User: What is the target?

Advisor: It is a response regulator receiver protein from Colwellia, possibly just one domain of it.

User: Where is the site? Here are the starting sequences.

Target: MIKVMLVDDSPVILSVIESIIRTEVKHDIELLPFLDPSLAKEKFLNISPDFVITDIDMPNVSGFELIEYIKSVASIPILAMSGSSFDDNCTDTILHCSTLYGADHKILKSELSEKFSELVTEIITTL

Nanobody binder: EVQLVESGGGLVQAGGSLRLSCVASGIDLSLYEIAWYRQPPGNERDWVATIFLKFIVYADSVKGRFTVSRDNAKNTLYLQMNSLEPEDTATYYCWDRDHKIWGQGTLVTVSS

Predicted starting complex, target first:
Amino acid sequence: MIKVMLVDDSPVILSVIESIIRTEVKHDIELLPFLDPSLAKEKFLNISPDFVITDIDMPNVSGFELIEYIKSVASIPILAMSGSSFDDNCTDTILHCSTLYGADHKILKSELSEKFSELVTEIITTL
Amino acid sequence: EVQLVESGGGLVQAGGSLRLSCVASGIDLSLYEIAWYRQPPGNERDWVATIFLKFIVYADSVKGRFTVSRDNAKNTLYLQMNSLEPEDTATYYCWDRDHKIWGQGTLVTVSS
Repeated sequence: MIKVMLVDDSPVILSVIESIIRTEVKHDIELLPFLDPSLAKEKFLNISPDFVITDIDMPNVSGFELIEYIKSVASIPILAMSGSSFDDNCTDTILHCSTLYGADHKILKSELSEKFSELVTEIITTL
Repeated sequence: EVQLVESGGGLVQAGGSLRLSCVASGIDLSLYEIAWYRQPPGNERDWVATIFLKFIVYADSVKGRFTVSRDNAKNTLYLQMNSLEPEDTATYYCWDRDHKIWGQGTLVTVSS
């Protein structure tokens, strides 16, 4: 059973990702969804997930801040998600910015239906 | 330039139905997280429903009465509102979370 922490302040995104994982990913996954990145950060060490999927455009504790924290306390893969290529916190593409904070993988939300299951399967097989 | 334009609001009697439209330009609605919000008079905006890809999530207060649909050929989002009640009176807005763009709103008034 692979523990995956999923962080996005959108309930519909959590539902989309849960559905794709359940229907298209063969591995046994315990998905642990969080609407609140501050709570996800607070609970991280207790959960000890094998893999983190996080949106990087969230209020209060941004996805960048969450990525930076996780990388400071753990060596696990992080998949960054974004709804667009533009981010207020960066002078370049949002995907480039996520690399600066240590995200290992990146996906646009517009690509979830076509690319998410293959990308997640690849990440899991290399754990 | 991304724009969202709502229409279809009006006066309707309690128990009635109304269909709102949100027409987008500058983006393909089918690729982004789009929501309906409403703002009752003198109150804050309340979330109503969100659509992304083929998935739709509704607020408890409208579940079973409101239906979201999308016509990709017209780049248009719909909100079908049935069994309307006076507390559904509000200005209804389209919201694109990914581009942070609001529409101008369309007023719905439900009379008793």

Advisor: The site combines a largely hydrophobic helical face around the target's Val12, Ile13 and Val16, a helical stretch from Lys109 to Ser113, and loops bearing Asp9, Ser10 and Gly83. Numbering is sequential along each chain, without an antibody scheme. All structures and binding effects here are computed, and none is measured.

User: Each variant edits the template, the best binder so far. What does arginine 97 to histidine do?

Advisor: It ranks lower. In CDR3, Arg97 forms salt bridges with the target's Asp8, Asp9 and Asp55, despite the like charge of Lys109 nearby. The variant has no reliable pose, perhaps because histidine is shorter and mostly neutral.

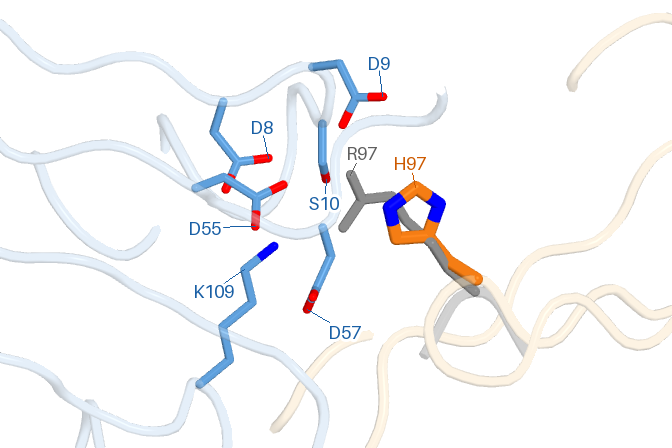
Arginine 97 to histidine near the target's Asp8, Asp9 and Asp55, with the old side chain gray, the new one orange and target residues blue. Here and below, any dashes link polar atoms that lie close in one sampled model; the discussion ignores those that don't recur across predictions.

User: And phenylalanine 55 to tryptophan?

Advisor: Predicted binding is weaker. Phe55, in CDR2, rests against the target's Val16 and Ser19. With tryptophan in this template the binder's placement is uncertain, leaving the cause unclear.

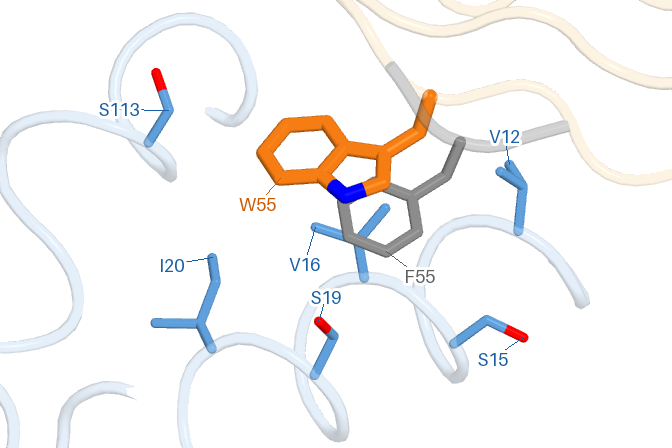
Phenylalanine 55 to tryptophan, with the target's Val16, Ser19 and Ile20.

User: What about glutamate 33 to methionine?

Advisor: This is expected to hurt greatly. Glu33, in CDR1, hydrogen-bonds to the target's Ser10 and lies against Val12. Methionine is a poor hydrogen-bond partner, which may be why no dependable pose emerges.

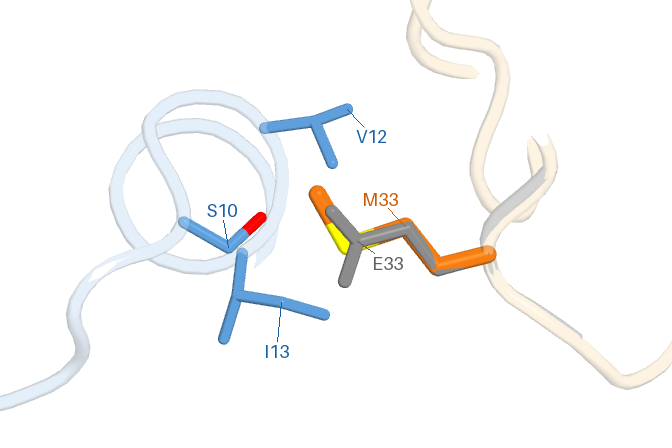
Glutamate 33 to methionine, overlaid on the earlier pose, with the target's Ser10 and Val12.

User: Lysine 54 to glutamine?

Advisor: The ranking is essentially unchanged. Neither side chain keeps a consistent hold on the target from this CDR2 position. Elsewhere, Arg97 loses its salt bridge to the target's Asp8 at no apparent cost. The template keeps Lys54.

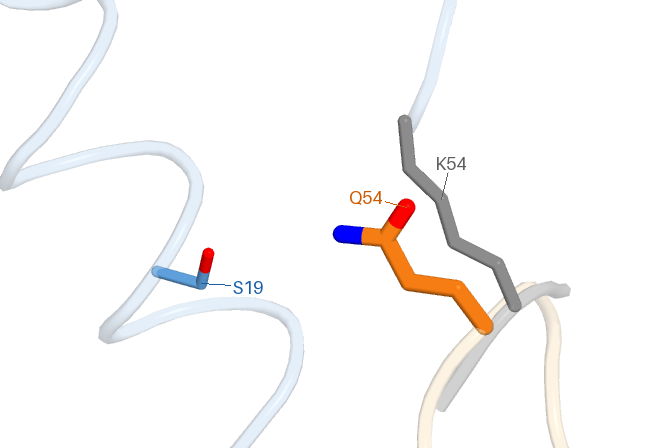
Lysine 54 to glutamine, with the target's Ser19.

User: How does leucine 53 to tyrosine fare?

Advisor: It underperforms in silico. Leu53, in CDR2, only grazes the target's Val16 and Ser113. A rigid ring may fit poorly there, but the variant's pose is too uncertain to tell.

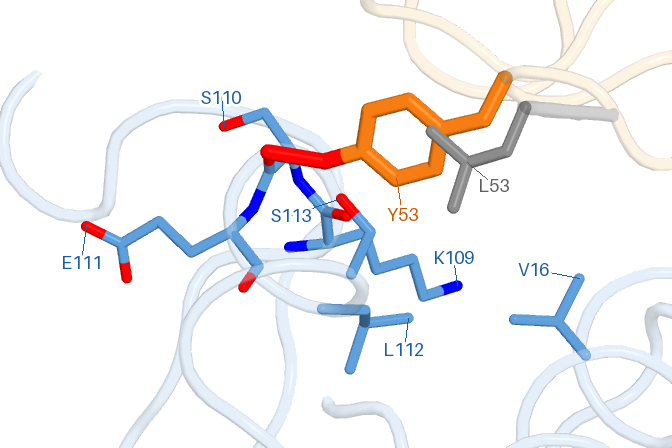
Leucine 53 to tyrosine, with the target's Val16 and Ser113.

User: Glutamate 33 to alanine?

Advisor: It ranks far lower, with no convincing pose. Alanine cannot hydrogen-bond to the target's Ser10 and offers Val12 little surface. Since long and short nonpolar replacements both fare badly, the carboxylate probably matters.

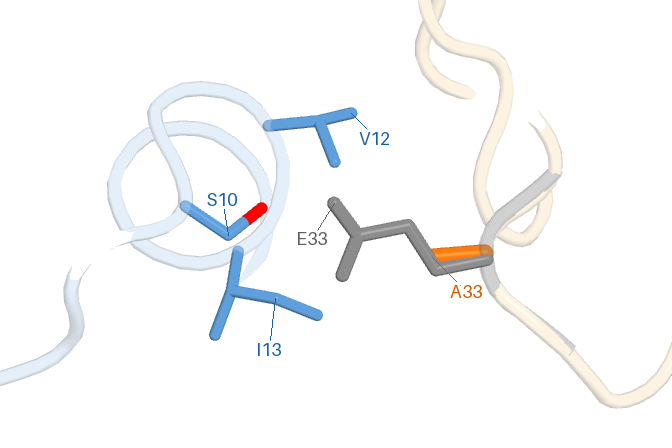
Glutamate 33 to alanine, overlaid on the earlier pose, with the target's Ser10 and Val12.

User: What happens with phenylalanine 52 to tryptophan?

Advisor: Predicted binding is much weaker. Phe52, in CDR2, nestles among the target's Val12, Ile13, Val16, Lys109 and Leu112, spanning both helical stretches. The variant finds no clear placement, suggesting that this pocket cannot take the larger ring.

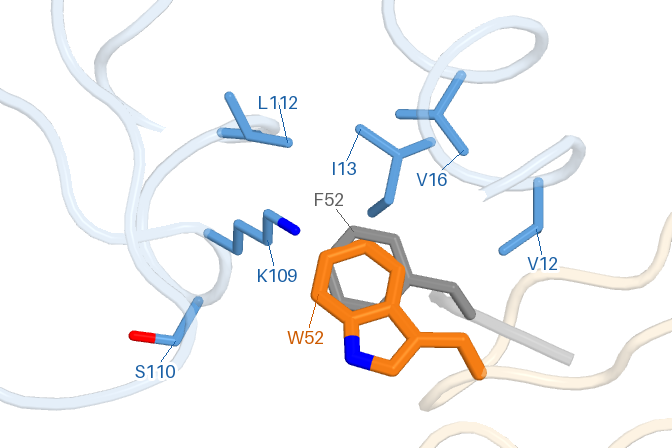
Phenylalanine 52 to tryptophan, with the target's Ile13, Val16, Lys109 and Leu112.

User: And aspartate 98 to glycine?

Advisor: The edit is expected to reduce affinity. Asp98, in CDR3, sits against the target's Gly83. Glycine removes that side chain and its charge and may loosen the loop; the pose becomes uncertain.

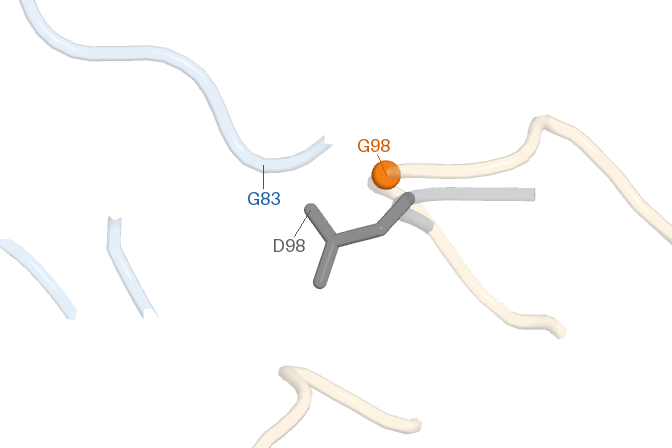
Aspartate 98 to glycine, with the target's Gly83.

User: Phenylalanine 55 to isoleucine?

Advisor: It performs about like the template in silico. Ile55 keeps the target's Val16 and trades Ser19 for Val12 and Ser15. The binder's Tyr32 and Leu53 also gain contact with the target's Ser110 and Ser113, respectively. The changes seem to balance, and Phe55 stays.

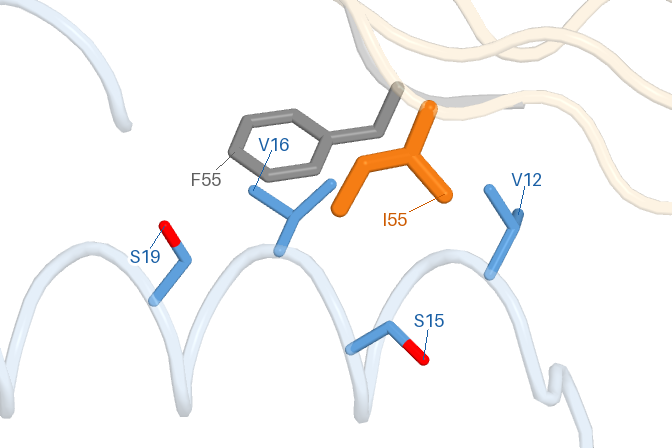
Phenylalanine 55 to isoleucine, with the target's Val12, Ser15, Val16 and Ser19.

User: What about phenylalanine 55 to leucine?

Advisor: This one ranks lower. No trustworthy pose shows what replaces the ring's contacts with the target's Val16 and Ser19. Leucine and isoleucine differ only in branching, so shape may count alongside hydrophobicity.

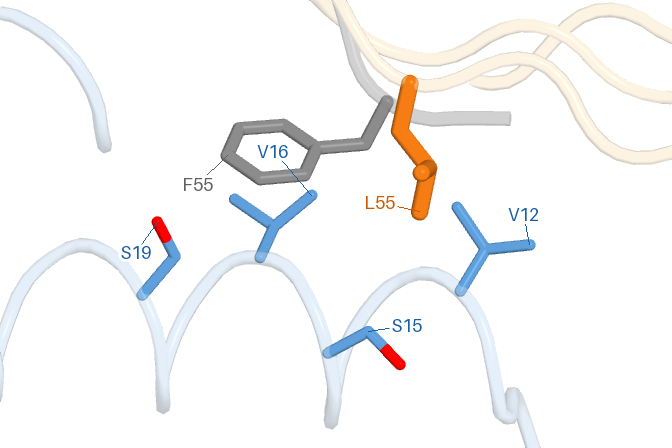
Phenylalanine 55 to leucine, with the target's Val16 and Ser19.

User: Valine 57 to phenylalanine?

Advisor: Predicted binding is stronger, and this becomes the template. In CDR2, Val57 touches only the target's Val12, whereas Phe57 extends across Val12, Ser15 and Val16. Covering more of that helix plausibly supplies the gain.

The pose also shifts. The binder's Leu31 meets the target's Ser110, and Phe55 leaves Ser19. Arg97 gives up its salt bridges to the target's Asp8 and Asp55 but gains a hydrogen bond to the backbone of Asp9.

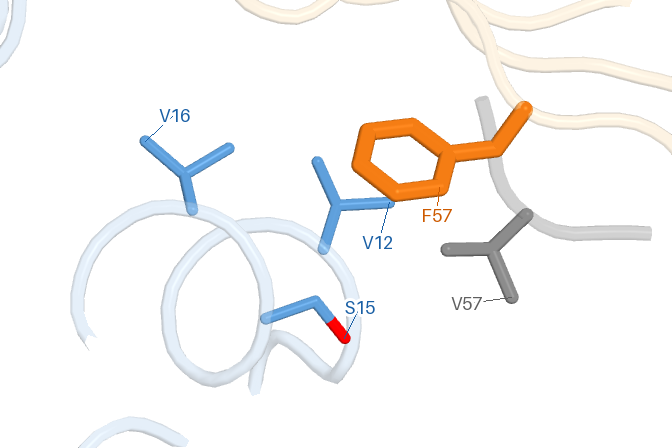
Valine 57 to phenylalanine, with the target's Val12, Ser15 and Val16.

User: What does aspartate 98 to valine do?

Advisor: It is expected to hurt. Valine lies against the target's Gly83 just as aspartate does, so the contacts don't explain the drop. Taken with the glycine variant, it suggests that charge or polarity is useful here.

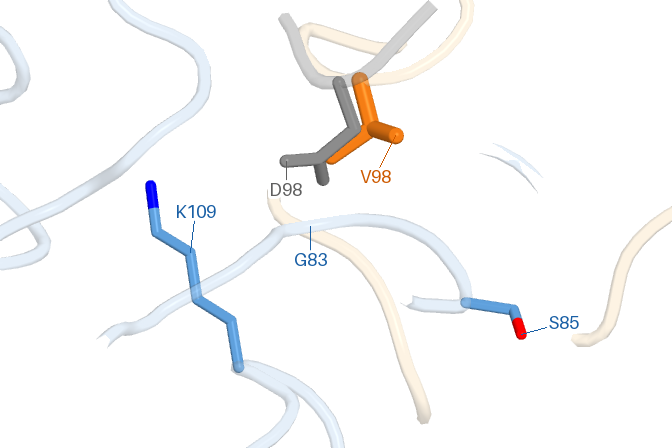
Aspartate 98 to valine, with the target's Gly83, Ser85 and Lys109.

User: Tyrosine 32 to isoleucine?

Advisor: The variant underperforms in silico. Tyr32, in CDR1, brushes the target's Gly83 and Ser84, while isoleucine brushes only Ser84. So small a contact change explains little; the ring might also support its own loop.

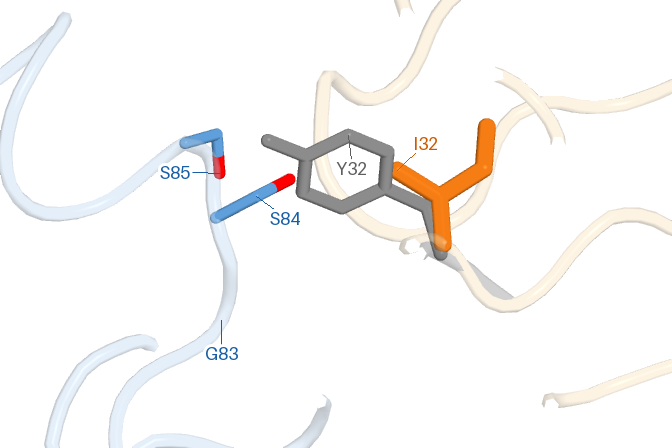
Tyrosine 32 to isoleucine, with the target's Gly83 and Ser84.

User: And phenylalanine 52 to tyrosine?

Advisor: It ranks lower. Tyrosine keeps the same pocket contacts and adds a hydrogen bond to the backbone of the target's Lys109, while the binder's Leu53 settles against Ser113. Burying a hydroxyl in a snug, mostly nonpolar pocket may cost more than that bond returns.

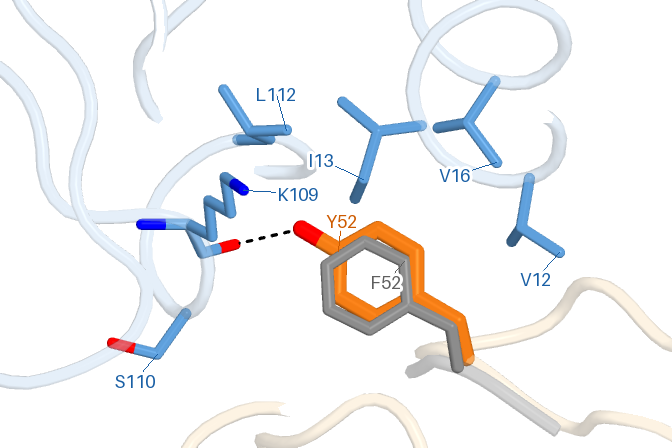
Phenylalanine 52 to tyrosine, with the target's Ile13, Val16, Lys109 and Leu112.

User: How about threonine 50 to tryptophan?

Advisor: A large loss of affinity is predicted. Thr50, in CDR2, sits against the target's Val12, as do the binder's Glu33, Phe52 and Phe57. Tryptophan probably overcrowds this spot, and no reliable pose is found.

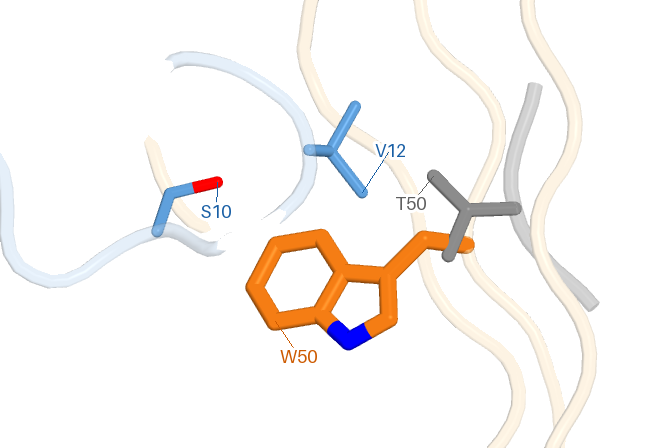
Threonine 50 to tryptophan, with the target's Ser10 and Val12.

User: Arginine 97 to tyrosine?

Advisor: It ranks far lower. In this template, Arg97 engages the target's Asp9 through a salt bridge and a backbone hydrogen bond, and leans on Ser10. Tyrosine makes no lasting contact. As with histidine, the acidic loop appears to prefer a long, positive side chain.

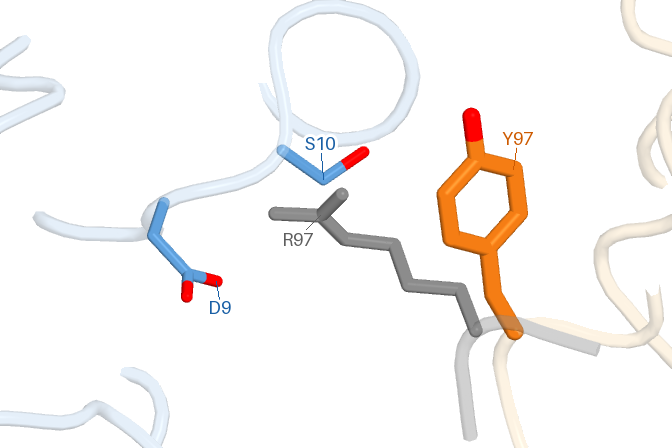
Arginine 97 to tyrosine, with the target's Asp9 and Ser10.

User: Lysine 100 to arginine?

Advisor: Predicted binding is about the same. Lys100, in CDR3, skims the target's Asp57, and arginine skims Asp9 and Pro59 as well. The charge is preserved and the contacts remain marginal, which may explain the tie. Lys100 stays.

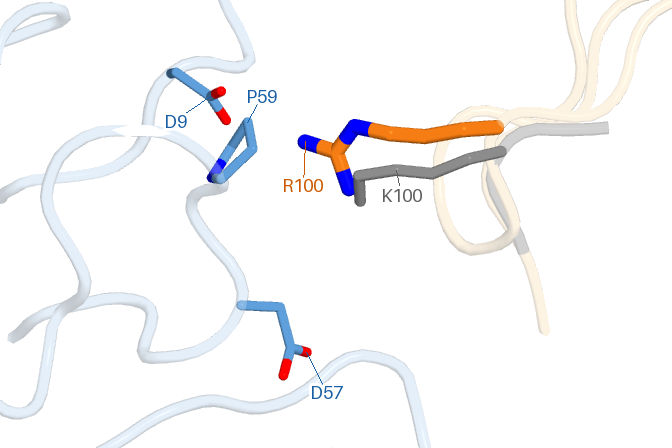
Lysine 100 to arginine, with the target's Asp9, Asp57 and Pro59.

User: What about phenylalanine 55 to tryptophan on the current template?

Advisor: It outperforms the template in silico and is carried forward. Phe55 here contacts only the target's Val16, while tryptophan also reaches Ile20 and Ser113, spanning both helical stretches. The same edit ranks lower alongside the binder's Val57, so the pose shift that comes with Phe57 may be what accommodates the larger ring.

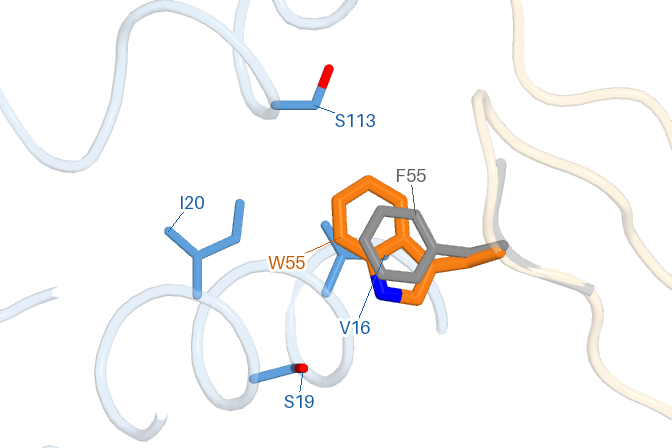
Phenylalanine 55 to tryptophan, with the target's Val16, Ile20 and Ser113.

User: Which design is best overall?

Advisor: The one combining valine 57 to phenylalanine with phenylalanine 55 to tryptophan. It ranks far higher than the start, with moderate confidence in its predicted interface.

Final binder: EVQLVESGGGLVQAGGSLRLSCVASGIDLSLYEIAWYRQPPGNERDWVATIFLKWIFYADSVKGRFTVSRDNAKNTLYLQMNSLEPEDTATYYCWDRDHKIWGQGTLVTVSS

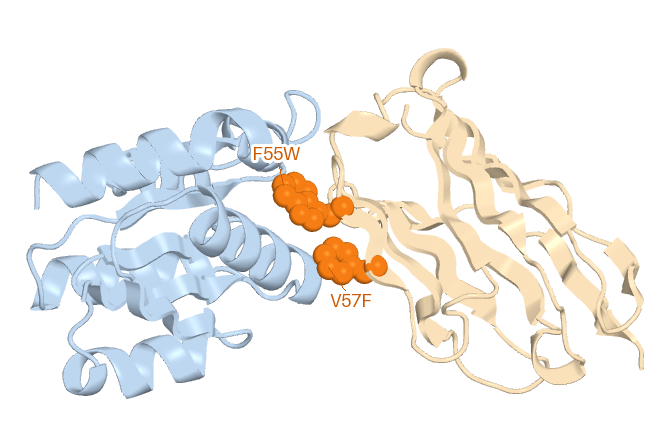
The final complex, with the target pale blue, the binder pale orange and the side chains that differ from the start as orange spheres.

User: What does this target want from a binder?

Advisor: The predictions favor aromatic coverage of the helices from CDR2. Phe52 fills the pocket formed by the target's Ile13, Val16, Lys109 and Leu112. Phe57 covers Val12, Ser15 and Val16, and in its company Trp55 extends to Ile20 and Ser113. A compact residue such as the binder's Thr50 suits the space beside the target's Val12.

At the loops, they favor charged partners: Glu33 for the target's Ser10, Arg97 for Asp9, and Asp98 beside Gly83. Around the rim, they favor keeping the binder's Tyr32 and Leu53, while positions 54 and 100 tolerate the conservative edits tried.

They disfavor tryptophan at 50, larger or more polar rings at 52, and removing the charge at 33, 97 or 98. Position 55 needs judging in context, since leucine and tryptophan both rank lower while the binder still has Val57.